The starting design is an 81-residue minibinder that sits against the bacterial hydrogenase maturation factor HypA, gripping it with strands and a helix. All structures and binding outcomes here come from a structure prediction model, and none has been measured.

Target sequence: MHEIAIVESIIDIVSAEMKKHNMTKLETIKLRIGEMSNIMLDALVFSFDVLSKETPLEGAKLIIETVLIKFRCKDCKIEFTIKDTFGICPECNGINCEIISGKELEIAELNGS

Starting binder: GRINLKRRYKDGSEFIDRKEKAIEKAKEIFKEDIEISKKELKKEGKKYKRIRLFLSDNFIGTLSFYNKKGELLFSREYDLN

This is the structural model for those sequences.
Amino acid sequence: MHEIAIVESIIDIVSAEMKKHNMTKLETIKLRIGEMSNIMLDALVFSFDVLSKETPLEGAKLIIETVLIKFRCKDCKIEFTIKDTFGICPECNGINCEIISGKELEIAELNGS
Amino acid sequence: GRINLKRRYKDGSEFIDRKEKAIEKAKEIFKEDIEISKKELKKEGKKYKRIRLFLSDNFIGTLSFYNKKGELLFSREYDLN
Repeated sequence: MHEIAIVESIIDIVSAEMKKHNMTKLETIKLRIGEMSNIMLDALVFSFDVLSKETPLEGAKLIIETVLIKFRCKDCKIEFTIKDTFGICPECNGINCEIISGKELEIAELNGS
Repeated sequence: GRINLKRRYKDGSEFIDRKEKAIEKAKEIFKEDIEISKKELKKEGKKYKRIRLFLSDNFIGTLSFYNKKGELLFSREYDLN
């Protein structure tokens, strides 16, 4: 499952960081997740609860920050979100647009002791 | 103790790639289909002001043409998978 593979990666990374910083108990993990990922957050949280059992991460809370998809029209230089349209400039109707945010898949912060 | 990171995880990001691929596929289709749609509207005496694309969760794109009053003139669906 897609979310399971993400959680396995998170656990590996977080476990290594906990060891590196002599952290033995994890309270929270802050994630920044871009809208481009189309990750099902409920499935992600469920998978984390299951896969973190009997690890130092057990019981930690996922704090999820969603990052919006933004485009920039290369012709008009305006920025817009998918609230307006997906990949077509709302000003010039052109397709010469690039994604400037929304692809984030990041572990931003760990808090523990 | 708080640890600040900026660690990008690699696995499980295939949906990011799918949305990027859908945009690129849309650009290829739209170069040709937008021009065809413009010709069809002109033949019918209809004038457009705005072109919009909406992308569904299952990667169906809806290309829509609107007049200056915001009324829908024409829409077409594309499978962007």

The binder's opening stretch, Gly1 to Tyr9, pairs backbone to backbone with the target strand running from Leu105 to Gly112. Its first helix lays Ile16 on target Met36, Ile23 on target Phe86 and Lys27 on target Ile95. Its third strand follows the target loop containing Thr85, Phe86, Ile88 and Asn93.

Each mutant is built on and compared with the working design, meaning the best so far. All mutations are in the binder, and target residues are always labelled as such.

## Mutant 1: position 5

Leucine 5 to tryptophan is predicted to leave binding about the same. This loop residue keeps its packing against target Glu17, Ile107 and Leu110, and the larger ring also reaches target Ile13. The extra reach brings no advantage, so leucine stays.

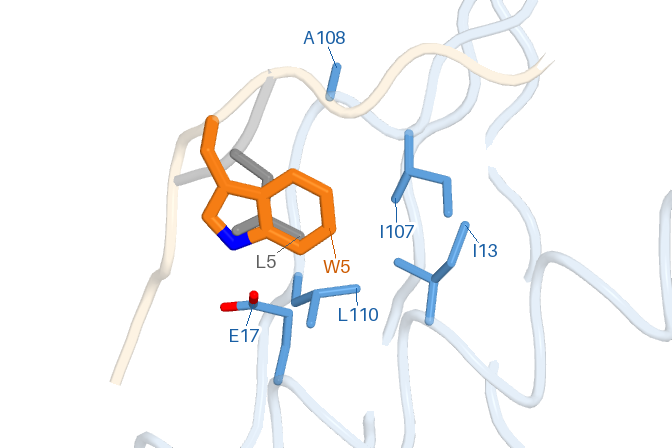
Leucine 5 to tryptophan, with the old side chain gray, the new one orange, and target residues including Ile13, Glu17 and Ile107 blue. Here and below, any dashes link polar atoms that lie close in one sampled model; a bond that most other predictions lack is treated as absent in the text.

## Mutant 2: positions 27, 34, 52 and 57

For lysine 27 to threonine, isoleucine 34 to arginine, arginine 52 to glutamate and aspartate 57 to proline, the predicted effect is negative. Lys27 had held target Ile95 and Cys97, and Arg52 target Thr85 and Pro90, while the other two were peripheral. The mutant cannot be placed reliably, so the cause remains open.

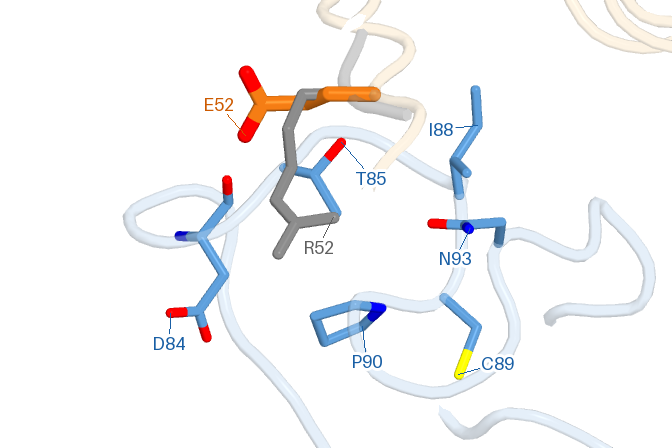
Arginine 52 to glutamate, overlaid on the earlier pose near target Asp84, Thr85 and Pro90.

## Mutant 3: position 57

Aspartate 57 to threonine ties by the score. Either loop residue only grazes target Asn38, which suggests that the charge matters little here.

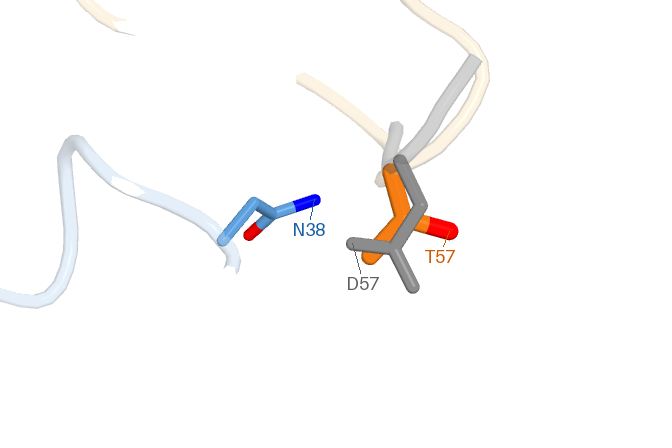
Aspartate 57 to threonine beside target Asn38.

## Mutant 4: position 16

Isoleucine 16 to tyrosine has a neutral predicted effect. Isoleucine rests on target Met36, Lys103 and Leu105, whereas tyrosine finds no consistent partner. The contacts do not explain why that loss is tolerated.

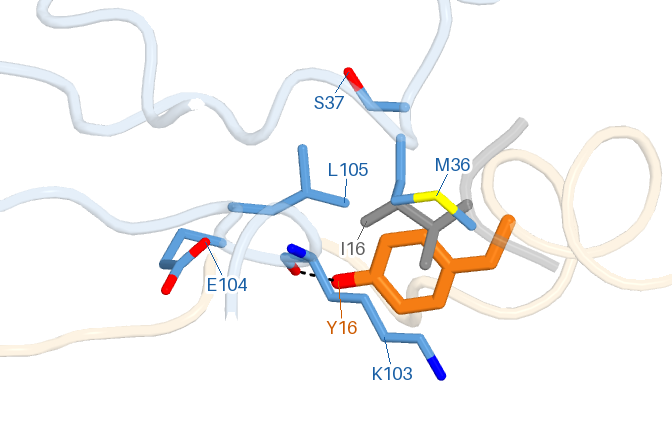
Isoleucine 16 to tyrosine near target Met36, Lys103 and Leu105.

## Mutant 5: positions 1, 13, 20 and 55

Glycine 1 to asparagine, serine 13 to tryptophan, glutamate 20 to glutamine and leucine 55 to methionine together leave predicted binding essentially unchanged. Asn1 keeps the backbone bond to target Gly112, Trp13 stays marginal, and Met55 still meets target Phe86. Gln20 gives up the salt bridge to target Lys103, which seems dispensable in this combination.

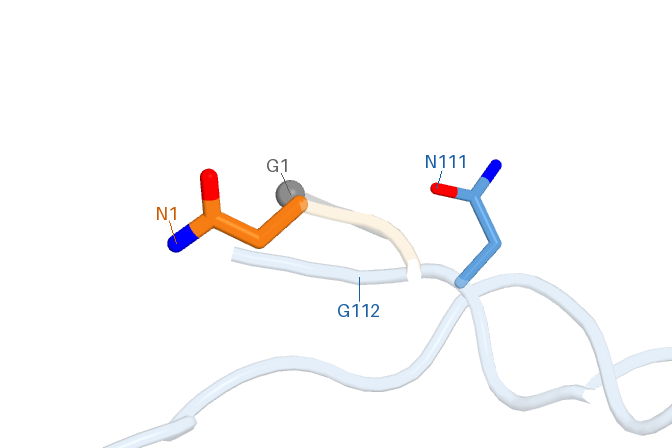
Glycine 1 to asparagine beside target Asn111 and Gly112.

## Mutant 6: position 30

Phenylalanine 30 to tryptophan comes out level by the score. Both rings reach from the helix to target Ile88 and Ile95, so the added bulk finds no new partner. The starting sequence remains the working design.

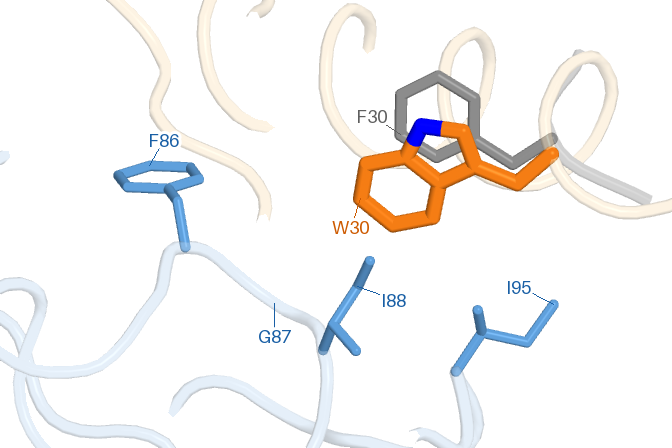
Phenylalanine 30 to tryptophan near target Ile88 and Ile95.

## Mutant 7: position 52

Arginine 52 to lysine is predicted to boost binding. This third-strand position keeps its charge and its contact with target Thr85 but releases target Pro90, which the binder's Arg50 takes up. The smaller side chain may let the strand settle better against the loop. Lys52 is carried forward.

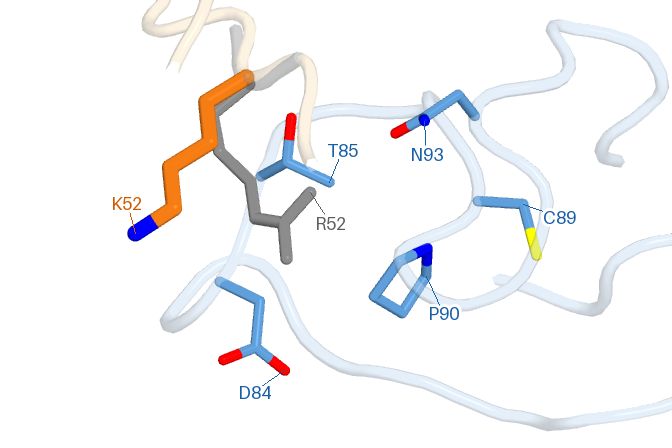
Arginine 52 to lysine near target Thr85 and Pro90.

## Mutant 8: position 48

With tyrosine 48 to isoleucine, the predicted effect is negligible. The loop tyrosine only brushes target Asn93, so little is probably lost when isoleucine makes no lasting contact. Tyr48 stays.

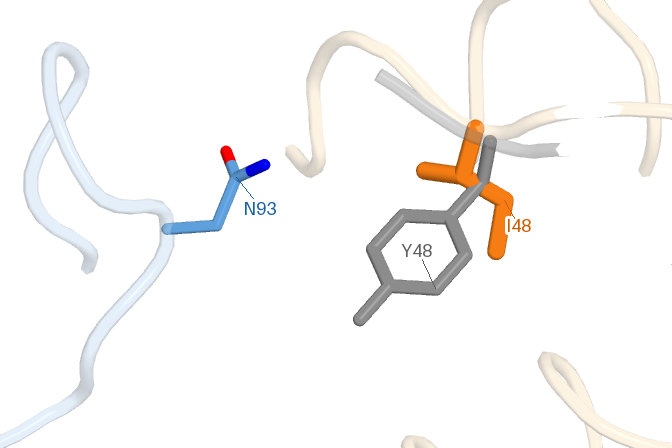
Tyrosine 48 to isoleucine near target Asn93.

## Mutant 9: position 23

Isoleucine 23 to tyrosine is far superior by the score. In the working design, this helix residue lies against target Phe71 and Phe86. Tyrosine keeps both, extends to target Gly87 and Ile95, and hydrogen bonds to their backbones. A ring tipped with a hydroxyl plausibly suits a site that combines aromatic side chains with exposed loop backbone. The binder's Phe54 also gains packing on target Asp84 and Thr85. Tyr23 joins the working design.

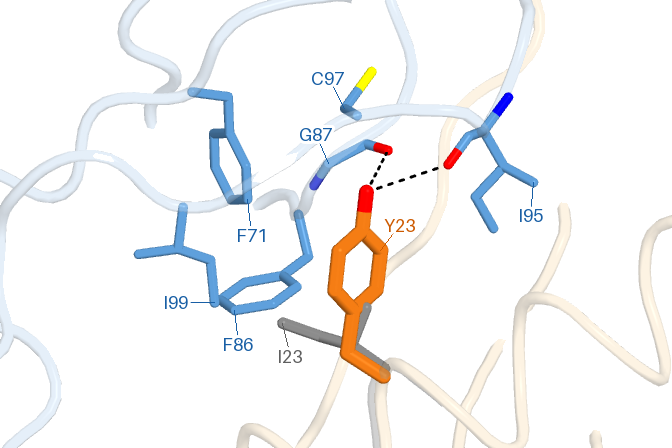
Isoleucine 23 to tyrosine among target Phe71, Phe86, Gly87 and Ile95.

## Mutant 10: positions 3, 27, 52 and 54

Combining isoleucine 3 to glutamine, lysine 27 to tyrosine, lysine 52 to tyrosine and phenylalanine 54 to leucine is predicted to diminish binding greatly. Beforehand, Ile3 touches target His21 and Met23, Lys27 target Ile95 and Cys97, and both Lys52 and Phe54 target Thr85. Afterward, no trustworthy arrangement emerges. Disturbing several patches at once may be too much, but no single mutation can be blamed.

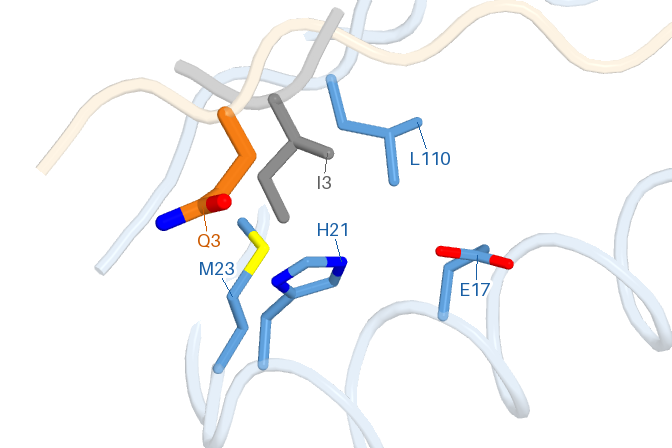
Isoleucine 3 to glutamine near target His21, Met23 and Leu110.

## Mutant 11: positions 3, 8, 19 and 53

Isoleucine 3 to valine, arginine 8 to tyrosine, lysine 19 to isoleucine and leucine 53 to isoleucine have a strongly negative predicted effect. Val3 and Ile53 preserve the earlier contacts. However, Tyr8 loses the salt bridge to target Glu106, Ile19 no longer reaches target Phe86, and the binder's Tyr9 slips off target Ile10 and Glu106. Any of these losses could contribute.

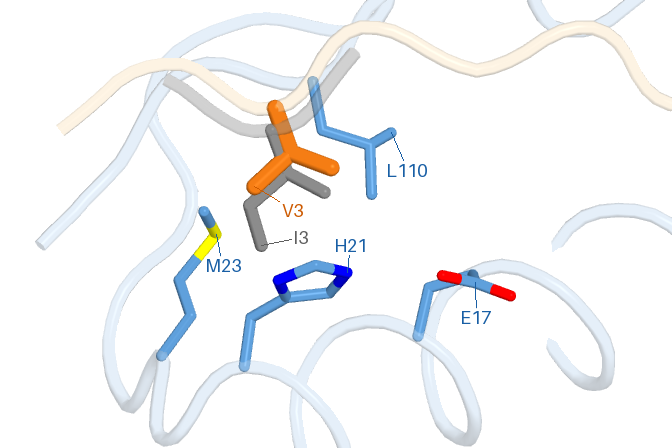
Isoleucine 3 to valine near target His21, Met23 and Leu110.

## Mutant 12: positions 5, 8, 27 and 63

Leucine 5 to isoleucine, arginine 8 to lysine, lysine 27 to serine and leucine 63 to phenylalanine make no appreciable difference by the score. Ile5 behaves like leucine, Lys8 drops the salt bridge to target Glu106, and Ser27 drops the bond to target Cys97. Phe63, on the fourth strand, now leans on target Ile88, possibly compensating. None is kept.

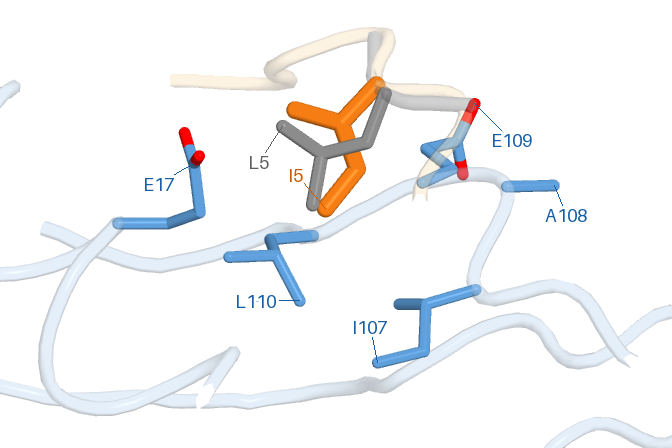
Leucine 5 to isoleucine near target Glu17, Ile107 and Leu110.

## Mutant 13: positions 7, 8, 50 and 63

The mutant with arginine 7 to asparagine, arginine 8 to alanine, arginine 50 to aspartate and leucine 63 to lysine is far inferior by the score. Asn7 loses backbone pairing with target Ile107, and Ala8 cannot form a salt bridge with target Glu106. Asp50 leaves target Pro90, while Lys63 loses a faint contact with target Ile88. Weaker strand pairing and less positive charge near an acidic surface are plausible causes.

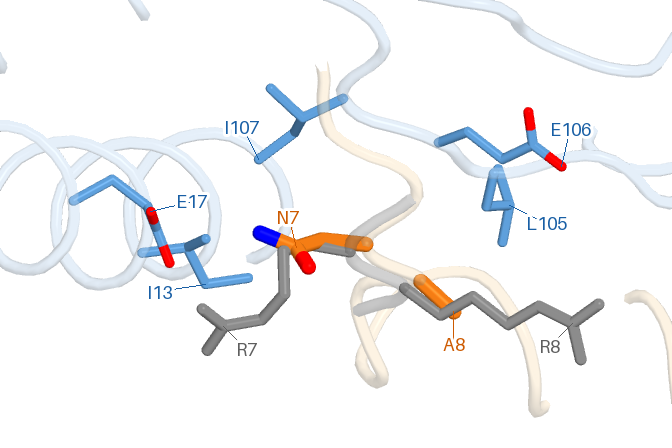
Arginine 7 to asparagine and arginine 8 to alanine near target Ile13, Glu17, Glu106 and Ile107.

## Mutant 14: positions 6, 9, 16 and 51

Together, lysine 6 to arginine, tyrosine 9 to phenylalanine, isoleucine 16 to leucine and isoleucine 51 to phenylalanine are predicted to diminish binding sharply. Phe9 and Leu16 retain the old packing, and Arg6 even adds a salt bridge to target Glu106. Phe51 loses its backbone bond to target Asn93, and Lys19 comes off target Phe86, but the contacts hardly account for so large a drop.

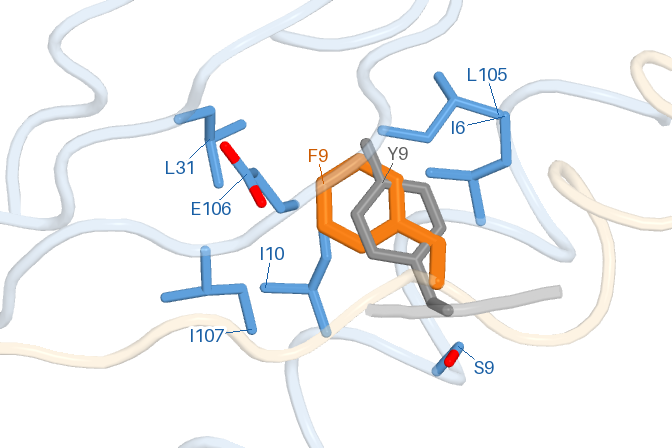
Tyrosine 9 to phenylalanine among target Ile6, Ile10, Leu31 and Leu105.

## Mutant 15: position 27

For lysine 27 to leucine, the predicted effect is negative. Leucine still touches target Ile95 but has no amino group to bond to the backbone of target Cys97. The binder's Tyr23 and Phe30 also lose hold of target Ile95. Serine lacked the same bond in mutant 12 without a net penalty, so the branched leucine may be unsettling its neighbors.

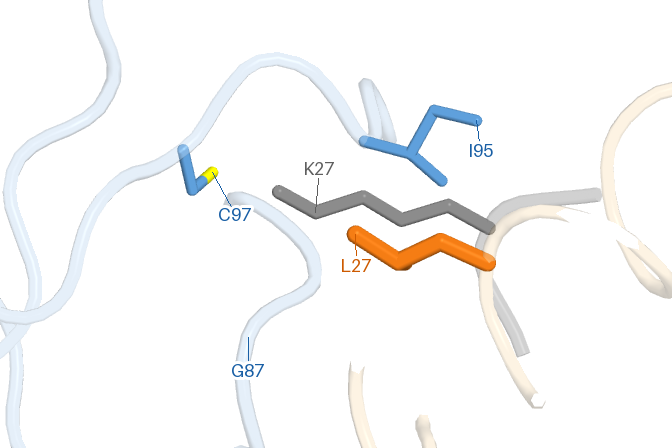
Lysine 27 to leucine near target Gly87, Ile95 and Cys97.

## Mutant 16: positions 5, 9, 20 and 55

Changing leucine 5 to histidine, tyrosine 9 to asparagine, glutamate 20 to phenylalanine and leucine 55 to phenylalanine gives a far inferior design by the score. His5 loses packing on target Ile107 and Leu110, and Asn9 on target Ile6, Ile10 and Ile107, although it gains hydrogen bonds. Phe20 trades its salt bridge for target Met36 and Ile99, and Phe55 stays on target Phe86. Putting polar side chains over a hydrophobic surface is a likely contributor.

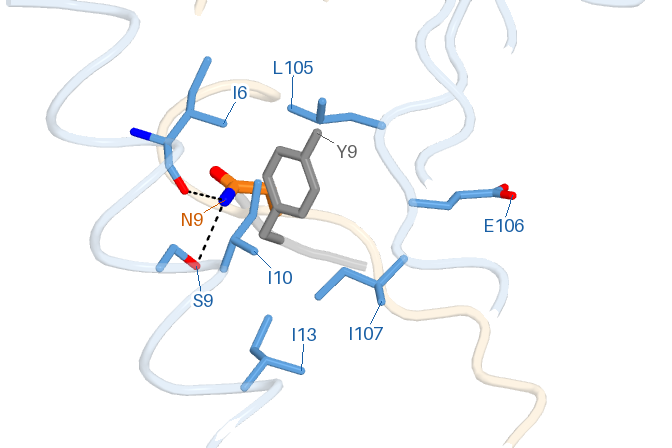
Tyrosine 9 to asparagine near target Ile6, Ser9, Ile10 and Leu105.

## Mutant 17: positions 9, 19, 30 and 55

Tyrosine 9 to leucine, lysine 19 to methionine, phenylalanine 30 to leucine and leucine 55 to isoleucine have a positive predicted effect. Leu9 still covers target Ile10, Leu105 and Ile107, Met19 meets target Met36 and Phe86 without a charge, and Ile55 stays on target Phe86. Leu30 largely withdraws, and Tyr23 releases target Ile95.

New hydrogen bonds link Arg8 to target Lys103, Asp11 to target Ser9 and Leu53 to target Thr85. The gain may reflect a better overall fit, though no one mutation can take the credit. All four enter the working design.

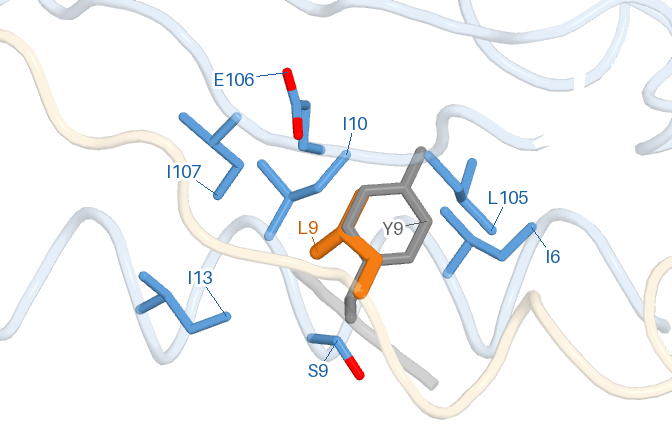
Tyrosine 9 to leucine among target Ile10, Leu105 and Ile107.

## Mutant 18: position 3

Isoleucine 3 to asparagine is predicted to hold binding about steady. Packing on target His21 and Met23 disappears while the backbone bond to target Leu110 survives, suggesting that the main chain matters most here. Ile3 stays.

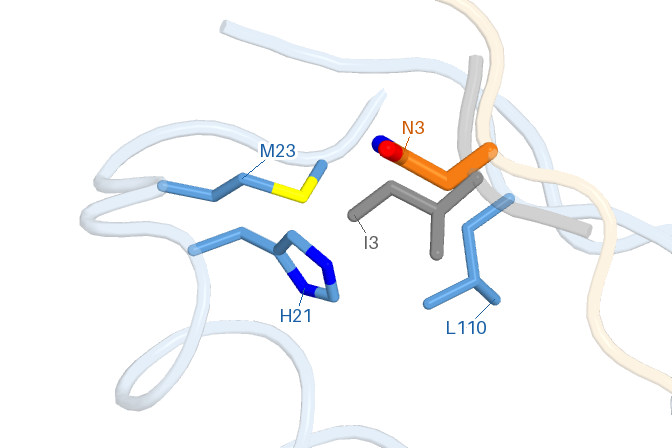
Isoleucine 3 to asparagine near target His21, Met23 and Leu110.

## Mutant 19: positions 7, 9, 16 and 20

With arginine 7 to tyrosine, leucine 9 to phenylalanine, isoleucine 16 to tryptophan and glutamate 20 to tryptophan, the predicted effect is strongly negative. Tyr7 and Phe9 add packing, but Trp16 shifts from target Lys103 and Leu105 toward target Ile69 and Phe86, and Trp20 forfeits the salt bridge to target Lys103. The hydrogen bonds from Arg8 and Asp11 vanish too. So many large rings may crowd the interface.

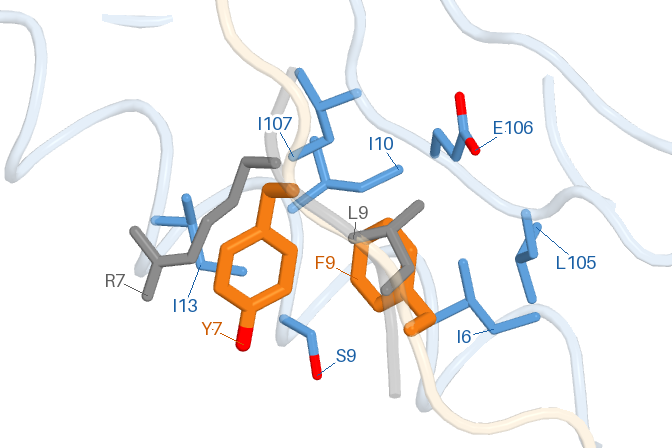
Leucine 9 to phenylalanine and arginine 7 to tyrosine near target Ile10, Ile13 and Ile107.

## What HypA wants from a binder

The best design is mutant 17, far superior to the start by the score and with a confidently predicted interface. It carries Leu9, Met19, Tyr23, Leu30, Lys52 and Ile55.

Final binder: GRINLKRRLKDGSEFIDRMEKAYEKAKEILKEDIEISKKELKKEGKKYKRIKLFISDNFIGTLSFYNKKGELLFSREYDLN

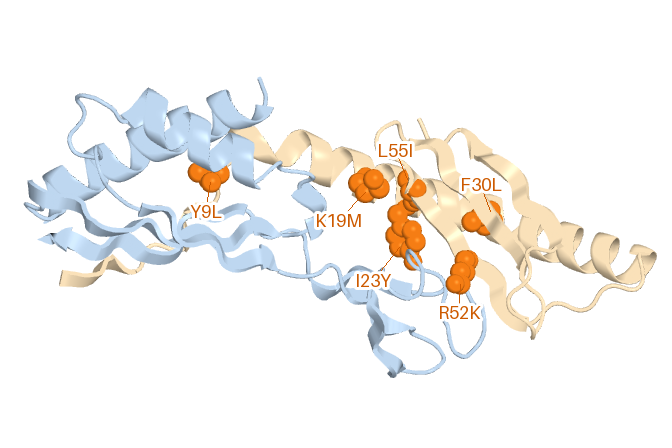
The whole final complex, with the target pale blue, the binder pale orange and side chains that differ from the start as orange spheres.

The predictions favor backbone pairing in two places: binder positions 1, 3, 5, 7 and 9 along the target's last strand, and positions 49, 51 and 53 along the target loop from Thr85 to Asn93. Side chains at 5 and 9 appear best kept hydrophobic, while position 3 is more forgiving.

In the helix, the clearest preference is tyrosine at 23, which combines aromatic packing with a bond to the target backbone. The predictions also favor lysine over arginine at 52 and lysine over leucine at 27. Moderate nonpolar side chains at 16, 19 and 55 cover target Met36 and Phe86, though the support for these choices comes from combined mutations.

The changes to avoid, on similarly combined evidence, are making both 5 and 9 polar, stripping the arginines from 7 and 8, and loading the interface with several large aromatics at once. Extra contact alone is a poor guide to predicted binding on this target.